The site on the ribosome maturation factor RimM poses a mixed chemical problem. Leucine and phenylalanine side chains lie among acids, hydroxyls and accessible backbone groups, so a minibinder has to cover greasy surface while satisfying its polar neighbours. All structures and outcomes here are computed predictions, plausible but untested by experiment.

Target sequence: MLKKHLLKKHQPKKLLLRKLLLRKHLLKKLNQKKRKISNINNIPVAKFGKTHGLKGEIKVISYCDPLENILTFSNFFLEDKSPLKIRFVSTSKSFIAKIESIDSIEDAKAFVNKEIFVPIEEIRQDDDAIYWNDLIGCDVIDQNSKLLGKIYKLENHGASDLIFIKTNQEDIIIPLEDQFLGKFDIEANVLNVNWE

Starting binder: MSADELLERALEEVLEELARVEGDEERRDELIREFLVEHVGGDPEIREAFKRRMRERRKRGPPRNPMEFIRGLDRER

A model of the two together, with the target as the first chain:
């Protein structure tokens, strides 16, 4: 997901996207008792470029980081919330899409420069996703219910992120990997780990 | 053939291609991108199977994105 990139404090657009993702979680709780909310929280993820070929294909300029994340989305919309049924059809170095029922260059021209939106739910792939900002300040408890300390920073060191835990003695450094991770309880501010 | 079986076969194929391309990270990324466009971007059932595979890597943490998922599979071979 966007965890590490969203923690870079020098890019306001990425910070805004993280805030939108957190807002989605709150809206999900509000909607448990209500009608399904459709298209209320769509966000732009790309725009259409120039037409491609004579059979209605069209270039897609991804806003995603990395660009290829756009390939994982399923529910696309225009800004006016009109649904788009598209699939990607080219293996070239740019993304080329086919819009359902758009089979001529003339019809594809109507889409040039229009932005492409997805529901914010497609940006969050897992409700259990762990964000760096949510971890800082949390207590860390091992598999024996022993309090190890508090998380005070995270750093990326190549293959995995490292969590730094402040203790009364020496700091503990634990890689953020499956073999060490247990349940994260955001309401209690507790990260459970398996650490020996 | 199910989407899971089709995905598994396509993954085996791209991983074999990656094994034959040494020291050229640009070409390796192109191969991964071509796989993603063809199978994940082009077929909704394969896309959902692919996303399930990404989520199910609990022992190593979910991969950050589809490019890193494939790179991870390649490193493990």
């Amino acid at each position: 997901m966007l965890k590490k990139h969203l923690l870079k404090k020098h890019q306001p657009k990425k910070l805004l996207l993280r805030k939108l993702l957190l807002r989605k979680h709150l809206l999900k709780k509000l909607n448990q008792k209500k009608r399904k909310i459709s298209n209320i929280n769509n966000i732009p993820v790309a725009k259409f470029g120039k037409t491609h070929g004579l059979k209605g294909e069209i270039k897609v300029i991804s806003y995603c980081d990395p660009l290829e994340n756009i390939l994982t989305f399923s529910n696309f919309f225009l800004e006016d919330k009109s649904p788009l049924k598209i699939r990607f059809v080219s293996t070239s170095k740019s993304f080329i899409a086919k819009i359902e029922s758009i089979d001529s260059i003339e019809d594809a021209k109507a889409f040039v420069n229009k932005e492409i939106f997805v529901p914010i739910e497609e940006i969050r792939q897992d409700d259990d996703a762990i964000y760096w900002n949510d971890l800082i300040g949390c207590d860390v408890i091992d598999q024996n219910s022993k309090l190890l300390g508090k998380i005070y920073k995270l750093e990326n060191h190549g293959a995995s992120d490292l969590i730094f835990i402040k203790t009364n003695q020496e700091d503990i450094i634990i890689p953020l990997e499956d073999q060490f991770l247990g349940k994260f309880d955001i309401e209690a501010n507790v990260l459970n780990v398996n650490w020996e | 053939m199910s989407a899971d079986e089709l995905l598994e076969r396509a993954l085996e194929e791209v991983l074999e291609e990656l094994a034959r391309v040494e020291g050229d990270e640009e070409r390796r990324d192109e191969l991964i991108r071509e796989f993603l466009v063809e199978h994940v971007g082009g077929d909704p059932e394969i896309r959902e199977a692919f996303k399930r595979r990404m989520r199910e890597r609990r022992k190593r943490g979910p991969p950050r994105n589809p490019m890193e998922f494939i790179r991870g599979l390649d490193r493990e071979r």

The binder meets the target mainly through its second and third helices and the start of its fourth. Each step edits the baseline, the best design so far.

Alanine in place of Val40 with valine in place of Pro63, compared with the baseline, produces much looser predicted binding. The binder's Val40, on helix 2, rests against the target's Thr72, while Pro63 sits in a loop without a lasting contact. The variant has no reliable placement. Lost packing or a less rigid loop could be responsible.

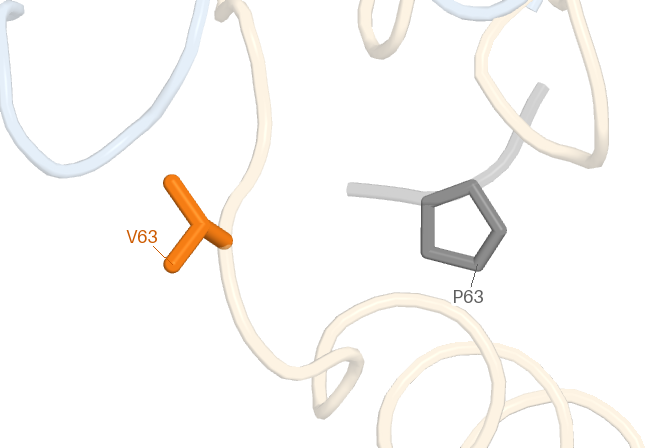
Valine in place of Pro63, with no target residue near enough to draw; close-ups show old side chains gray, new ones orange and target residues blue. Throughout, dashed lines are the polar contacts of just the one model drawn; the description keeps to bonds found in a majority of the models.

Due to alanine in place of Lys51 and methionine in place of Arg57, both on helix 3, the modelled interaction is badly undermined. Lys51 lies against the target's Thr72 and hydrogen-bonds to its backbone, whereas Arg57 has no regular partner. No convincing complex forms, and I suspect the lysine, though the pairing leaves that open.

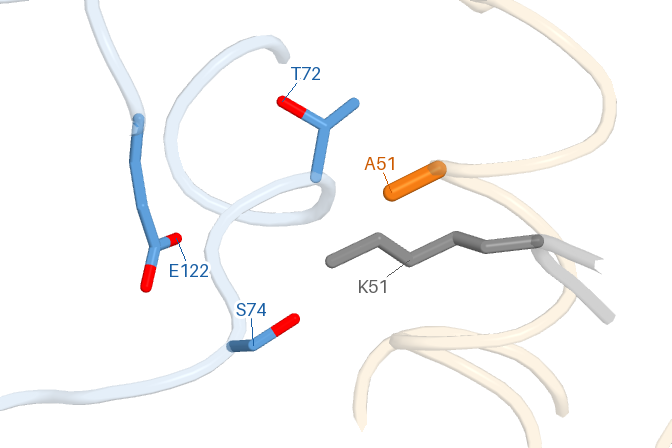
Alanine in place of Lys51, with the target's Thr72, Ser74 and Glu122.

Let's talk about glutamine in place of Lys51, alone. It hurts predicted binding, and the docking is again uncertain. Glutamine can donate a hydrogen bond, but like alanine it is neutral and shorter than lysine, so reach or charge probably matters beside the target's Thr72.

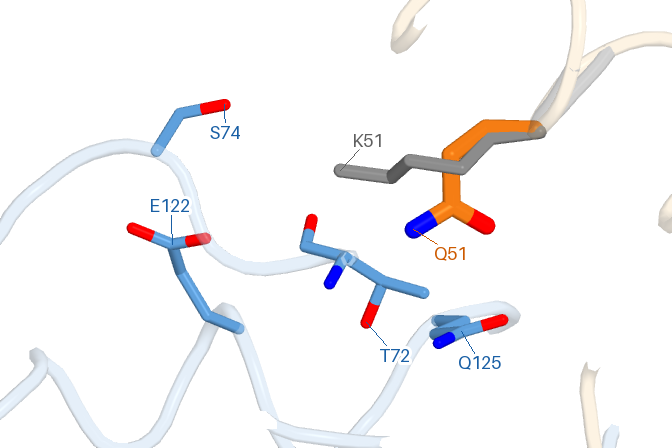
Glutamine in place of Lys51, with the target's Thr72, Ser74, Glu122 and Gln125.

Were the binder to take on methionine in place of Gly72, the expected result would be improved binding. Neither residue keeps contact with the target, although the binder's Arg58 now packs against the target's Ala129. Methionine favors a helix more than glycine does, so it may steady helix 4. The edit joins the baseline.

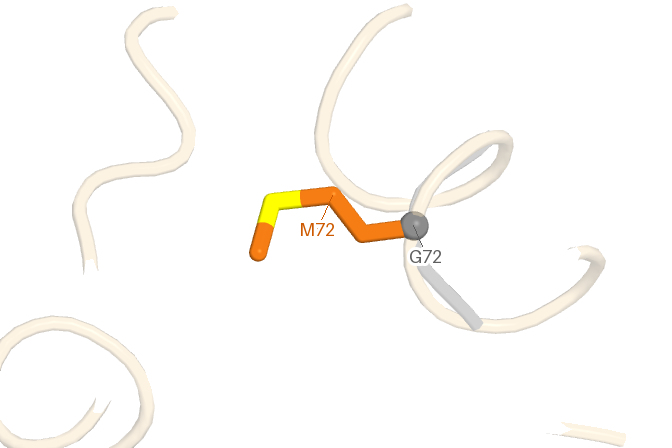
Methionine in place of Gly72, with no target residue near enough to draw.

If the binder is given methionine in place of Glu34 and alanine in place of Pro66, it is predicted to bind worse. Position 34, on helix 2, only grazes the target's Thr91 either way. The binder's Pro66, opening helix 4, packs against the target's Asn69 and Thr72, while alanine merely brushes Glu68. The binder shifts, and its Arg58 and Met67 lose their packing. Removing the proline ring is the likelier cause.

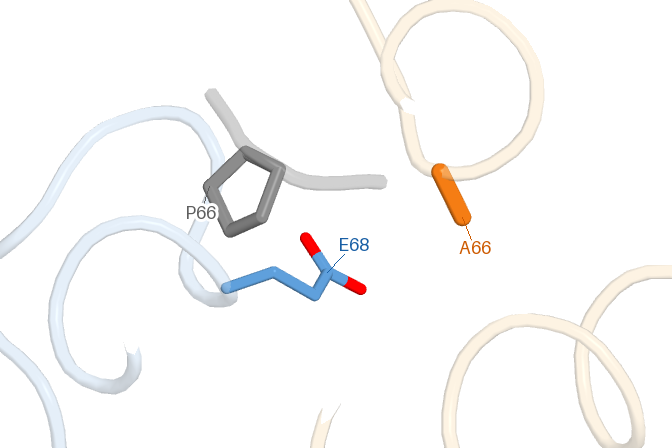
Alanine in place of Pro66, with the target's Glu68.

Isoleucine in place of both Arg58 and Lys59, on helix 3, is worth a look, because it impairs predicted binding. Arg58 has a salt bridge to the target's Asp126 and packs against Ala129; its replacement just skims Ile130 and Tyr131. Ile59 finds the target's Ile130 and Leu176, where lysine had no partner, but the binder moves and Lys51 loses its packing on Thr72. The new greasy contact apparently cannot repay those losses.

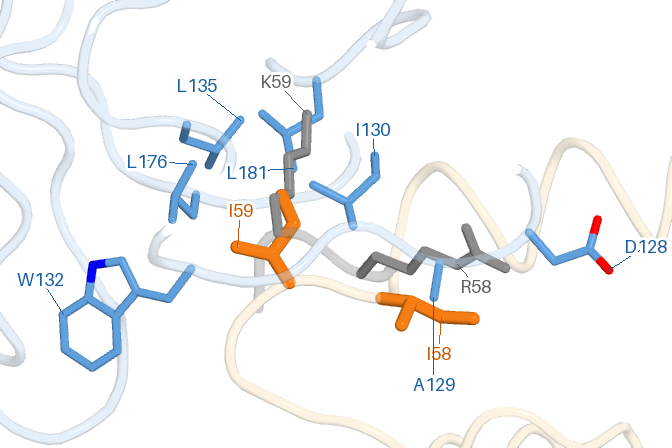
Isoleucine in place of Arg58 and Lys59, with target residues including Ala129, Ile130 and Leu176.

Alanine in place of Arg47 with phenylalanine in place of Met67 produces far looser modelled binding than the baseline. From helix 3, Arg47 hydrogen-bonds to the target's Leu71 backbone and to Ser74 while lying against Thr72. Met67, on helix 4, leans on the target's Glu68. Alanine cannot supply those bonds and phenylalanine may fit poorly, so either could explain why no dependable complex emerges.

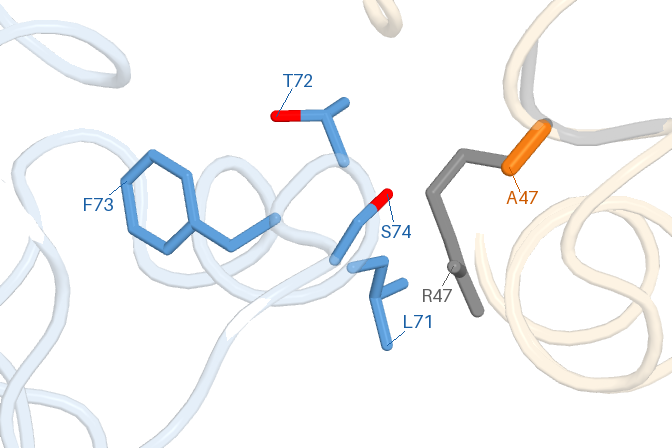
Alanine in place of Arg47, with the target's Leu71, Thr72, Phe73 and Ser74.

Due to isoleucine in place of Arg58 and glutamate in place of Met67, the predicted interaction is severely undermined, leaving no credible docking. The pair removes the arginine that bridges to the target's Asp126 and puts an acid where methionine meets the target's Glu68. Repulsion is plausible, but the effects are not separated.

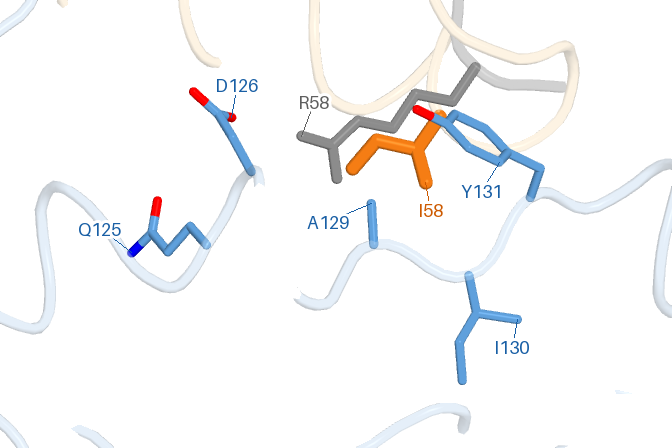
Isoleucine in place of Arg58, with target residues including Asp126, Ala129 and Ile130.

Let's talk about glutamate in place of Lys59 and tryptophan in place of Pro63. Together they help predicted binding and enter the baseline. Neither position holds a consistent contact before or after, and as the binder shifts, Arg58 loses its packing on the target's Ala129. The contacts do not explain this gain.

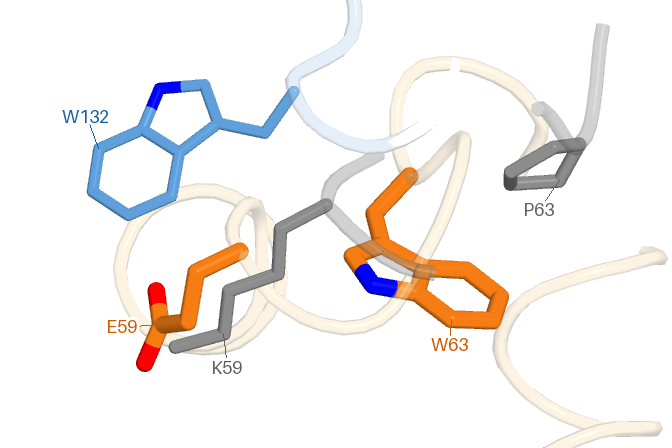
Glutamate in place of Lys59 and tryptophan in place of Pro63, with the target's Trp132.

Were the binder to take on asparagine in place of Glu59 and glutamine in place of Met67, the computed result would be a large loss of binding. Asn59 comes just within reach of the target's Ile130, Asp161 and Leu176, and Gln67 keeps the packing on Glu68 and adds a hydrogen bond. Yet the binder shifts, and its Pro66 leaves Glu68. An extra hydrogen bond need not mean a better interface.

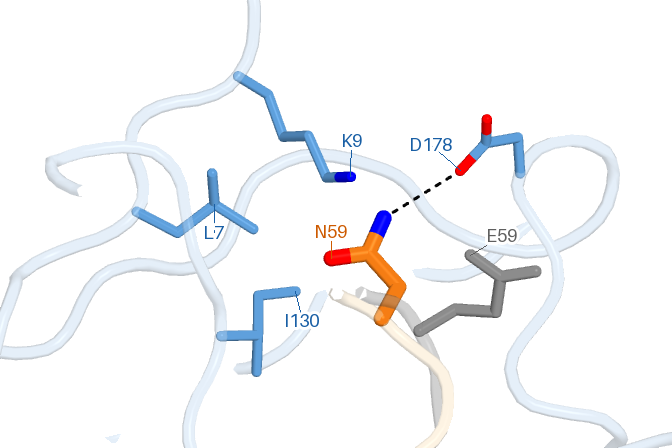
Asparagine in place of Glu59, with the target's Leu7, Lys9, Ile130 and Asp178.

If the binder is given arginine in place of Glu12, it is expected to bind about as well as before. Despite some repositioning, neither side chain on helix 1 engages the target, which presumably makes the charge reversal harmless. The baseline stays.

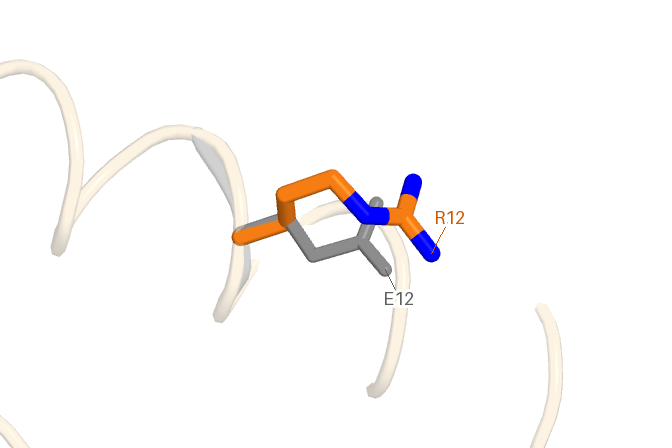
Arginine in place of Glu12, with no target residue near enough to draw.

Phenylalanine in place of Gly41 with serine in place of Arg47 is worth a look, because it greatly impairs predicted binding. Gly41, on helix 2, makes a backbone-to-backbone hydrogen bond with the target's Phe88, a close approach that a ring could obstruct. Serine, like alanine, seems too short to span Leu71 and Ser74 as arginine does. The variant finds no trustworthy placement, and either edit could be the reason.

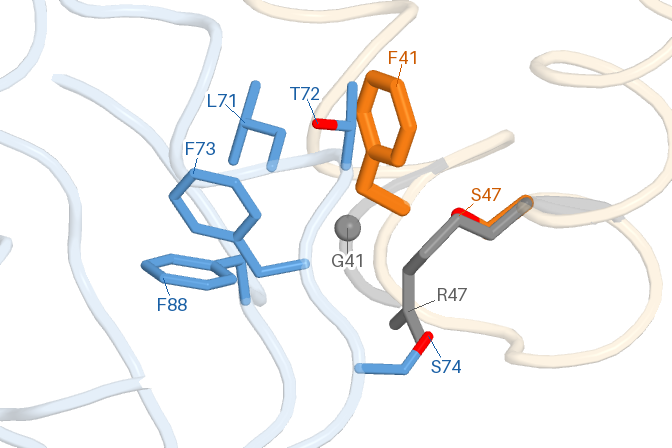
Phenylalanine in place of Gly41 and serine in place of Arg47, with the target's Leu71, Thr72, Phe73, Ser74 and Phe88.

Tyrosine in place of Val37 produces much looser predicted binding than the baseline, with no well-defined docking. This helix 2 valine nestles among the target's Leu71, Phe88, Val89, Ser90, Thr91 and Phe95. I infer a snug hydrophobic seat with little room for a large ring bearing a hydroxyl.

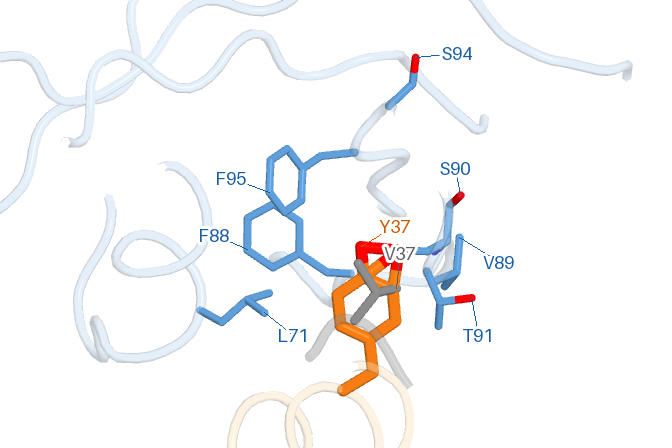
Tyrosine in place of Val37, with target residues including Leu71, Phe88 and Phe95.

Due to histidine in place of Arg64 and threonine in place of Asn65, both in the loop before helix 4, the modelled interaction is reinforced. Histidine gives up arginine's faint touch on the target's Asn69, and threonine keeps asparagine's packing on the target's Pro66. The binder resettles: its Val40 gains the target's Leu71, while its own Pro66 leaves Glu68. Better seating of helix 2 may explain the gain, and both edits are kept.

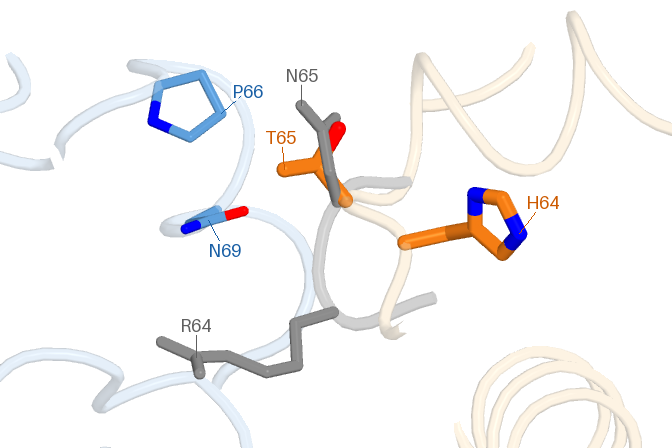
Histidine in place of Arg64 and threonine in place of Asn65, with the target's Pro66 and Asn69.

Let's talk about glycine in place of Glu34 and histidine in place of Leu36. They hurt predicted binding badly, and the complex becomes uncertain. Glu34 hardly reaches the target's Thr91, but glycine could loosen helix 2, and histidine may not reproduce leucine's packing against the target's Glu68.

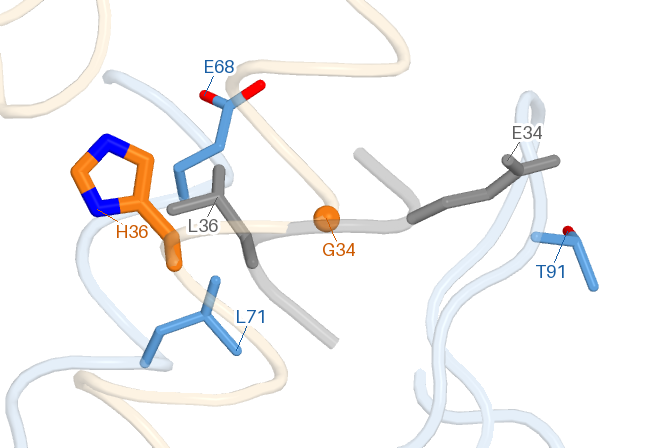
Glycine in place of Glu34 and histidine in place of Leu36, with the target's Glu68, Leu71 and Thr91.

Were the binder to take on glutamate in place of Val37, the expected result would be a large loss of binding. No secure placement remains. Burying a carboxylate against the target's Leu71, Phe88 and Phe95 should be costly, and together with tyrosine this suggests the seat needs something small and nonpolar.

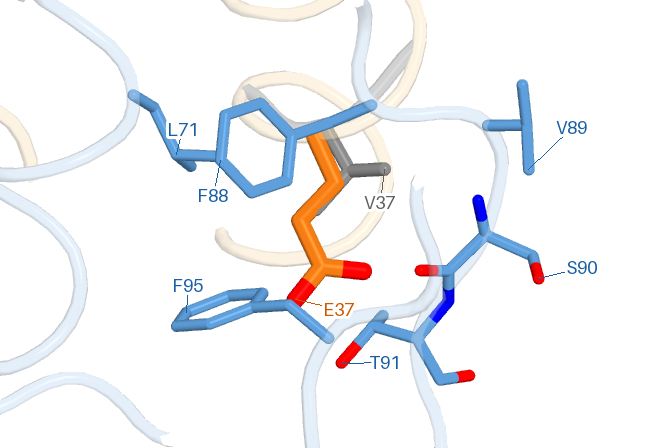
Glutamate in place of Val37, with target residues including Leu71, Phe88 and Phe95.

The best design overall carries Glu59, Trp63, His64, Thr65 and Met72. It is predicted to bind far better than the start, with a confidently modelled interface in which its Trp63 now rests on the target's Asp126.

Final binder: MSADELLERALEEVLEELARVEGDEERRDELIREFLVEHVGGDPEIREAFKRRMRERRERGPWHTPMEFIRMLDRER

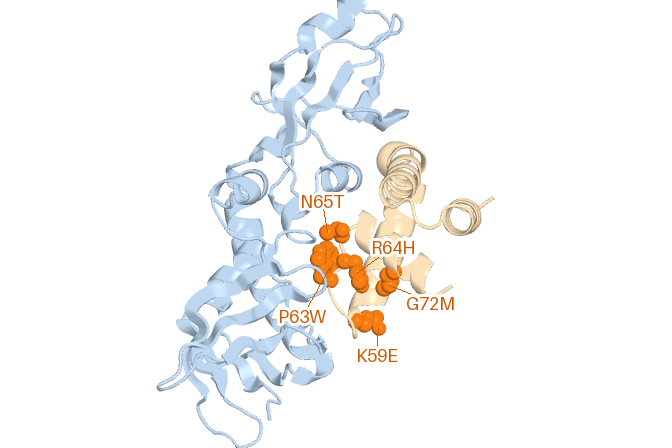
The final complex, with the target pale blue, the binder pale orange and the changed side chains as orange spheres.

The predictions favor a small hydrophobic side chain at binder position 37, against the target's Leu71, Phe88 and Phe95, and a long cationic one at 51, beside Thr72. Less directly, they favor keeping the binder's Arg47 for its hydrogen bonds, Gly41 for its close backbone approach, and Leu36, Val40 and Met67 for nonpolar packing. The binder's Arg33 bridges to the target's Glu68 but is untested, and its Arg58 ends up near the like-charged Arg23 of the target, so that role is less secure. The modelled gains come from the periphery, in helix 4 and the stretch leading into it. The predictions argue against bulk or charge at 37, shortening the basic side chains that grip the target's Leu71 to Ser74, and trading established contacts for new ones at the edge.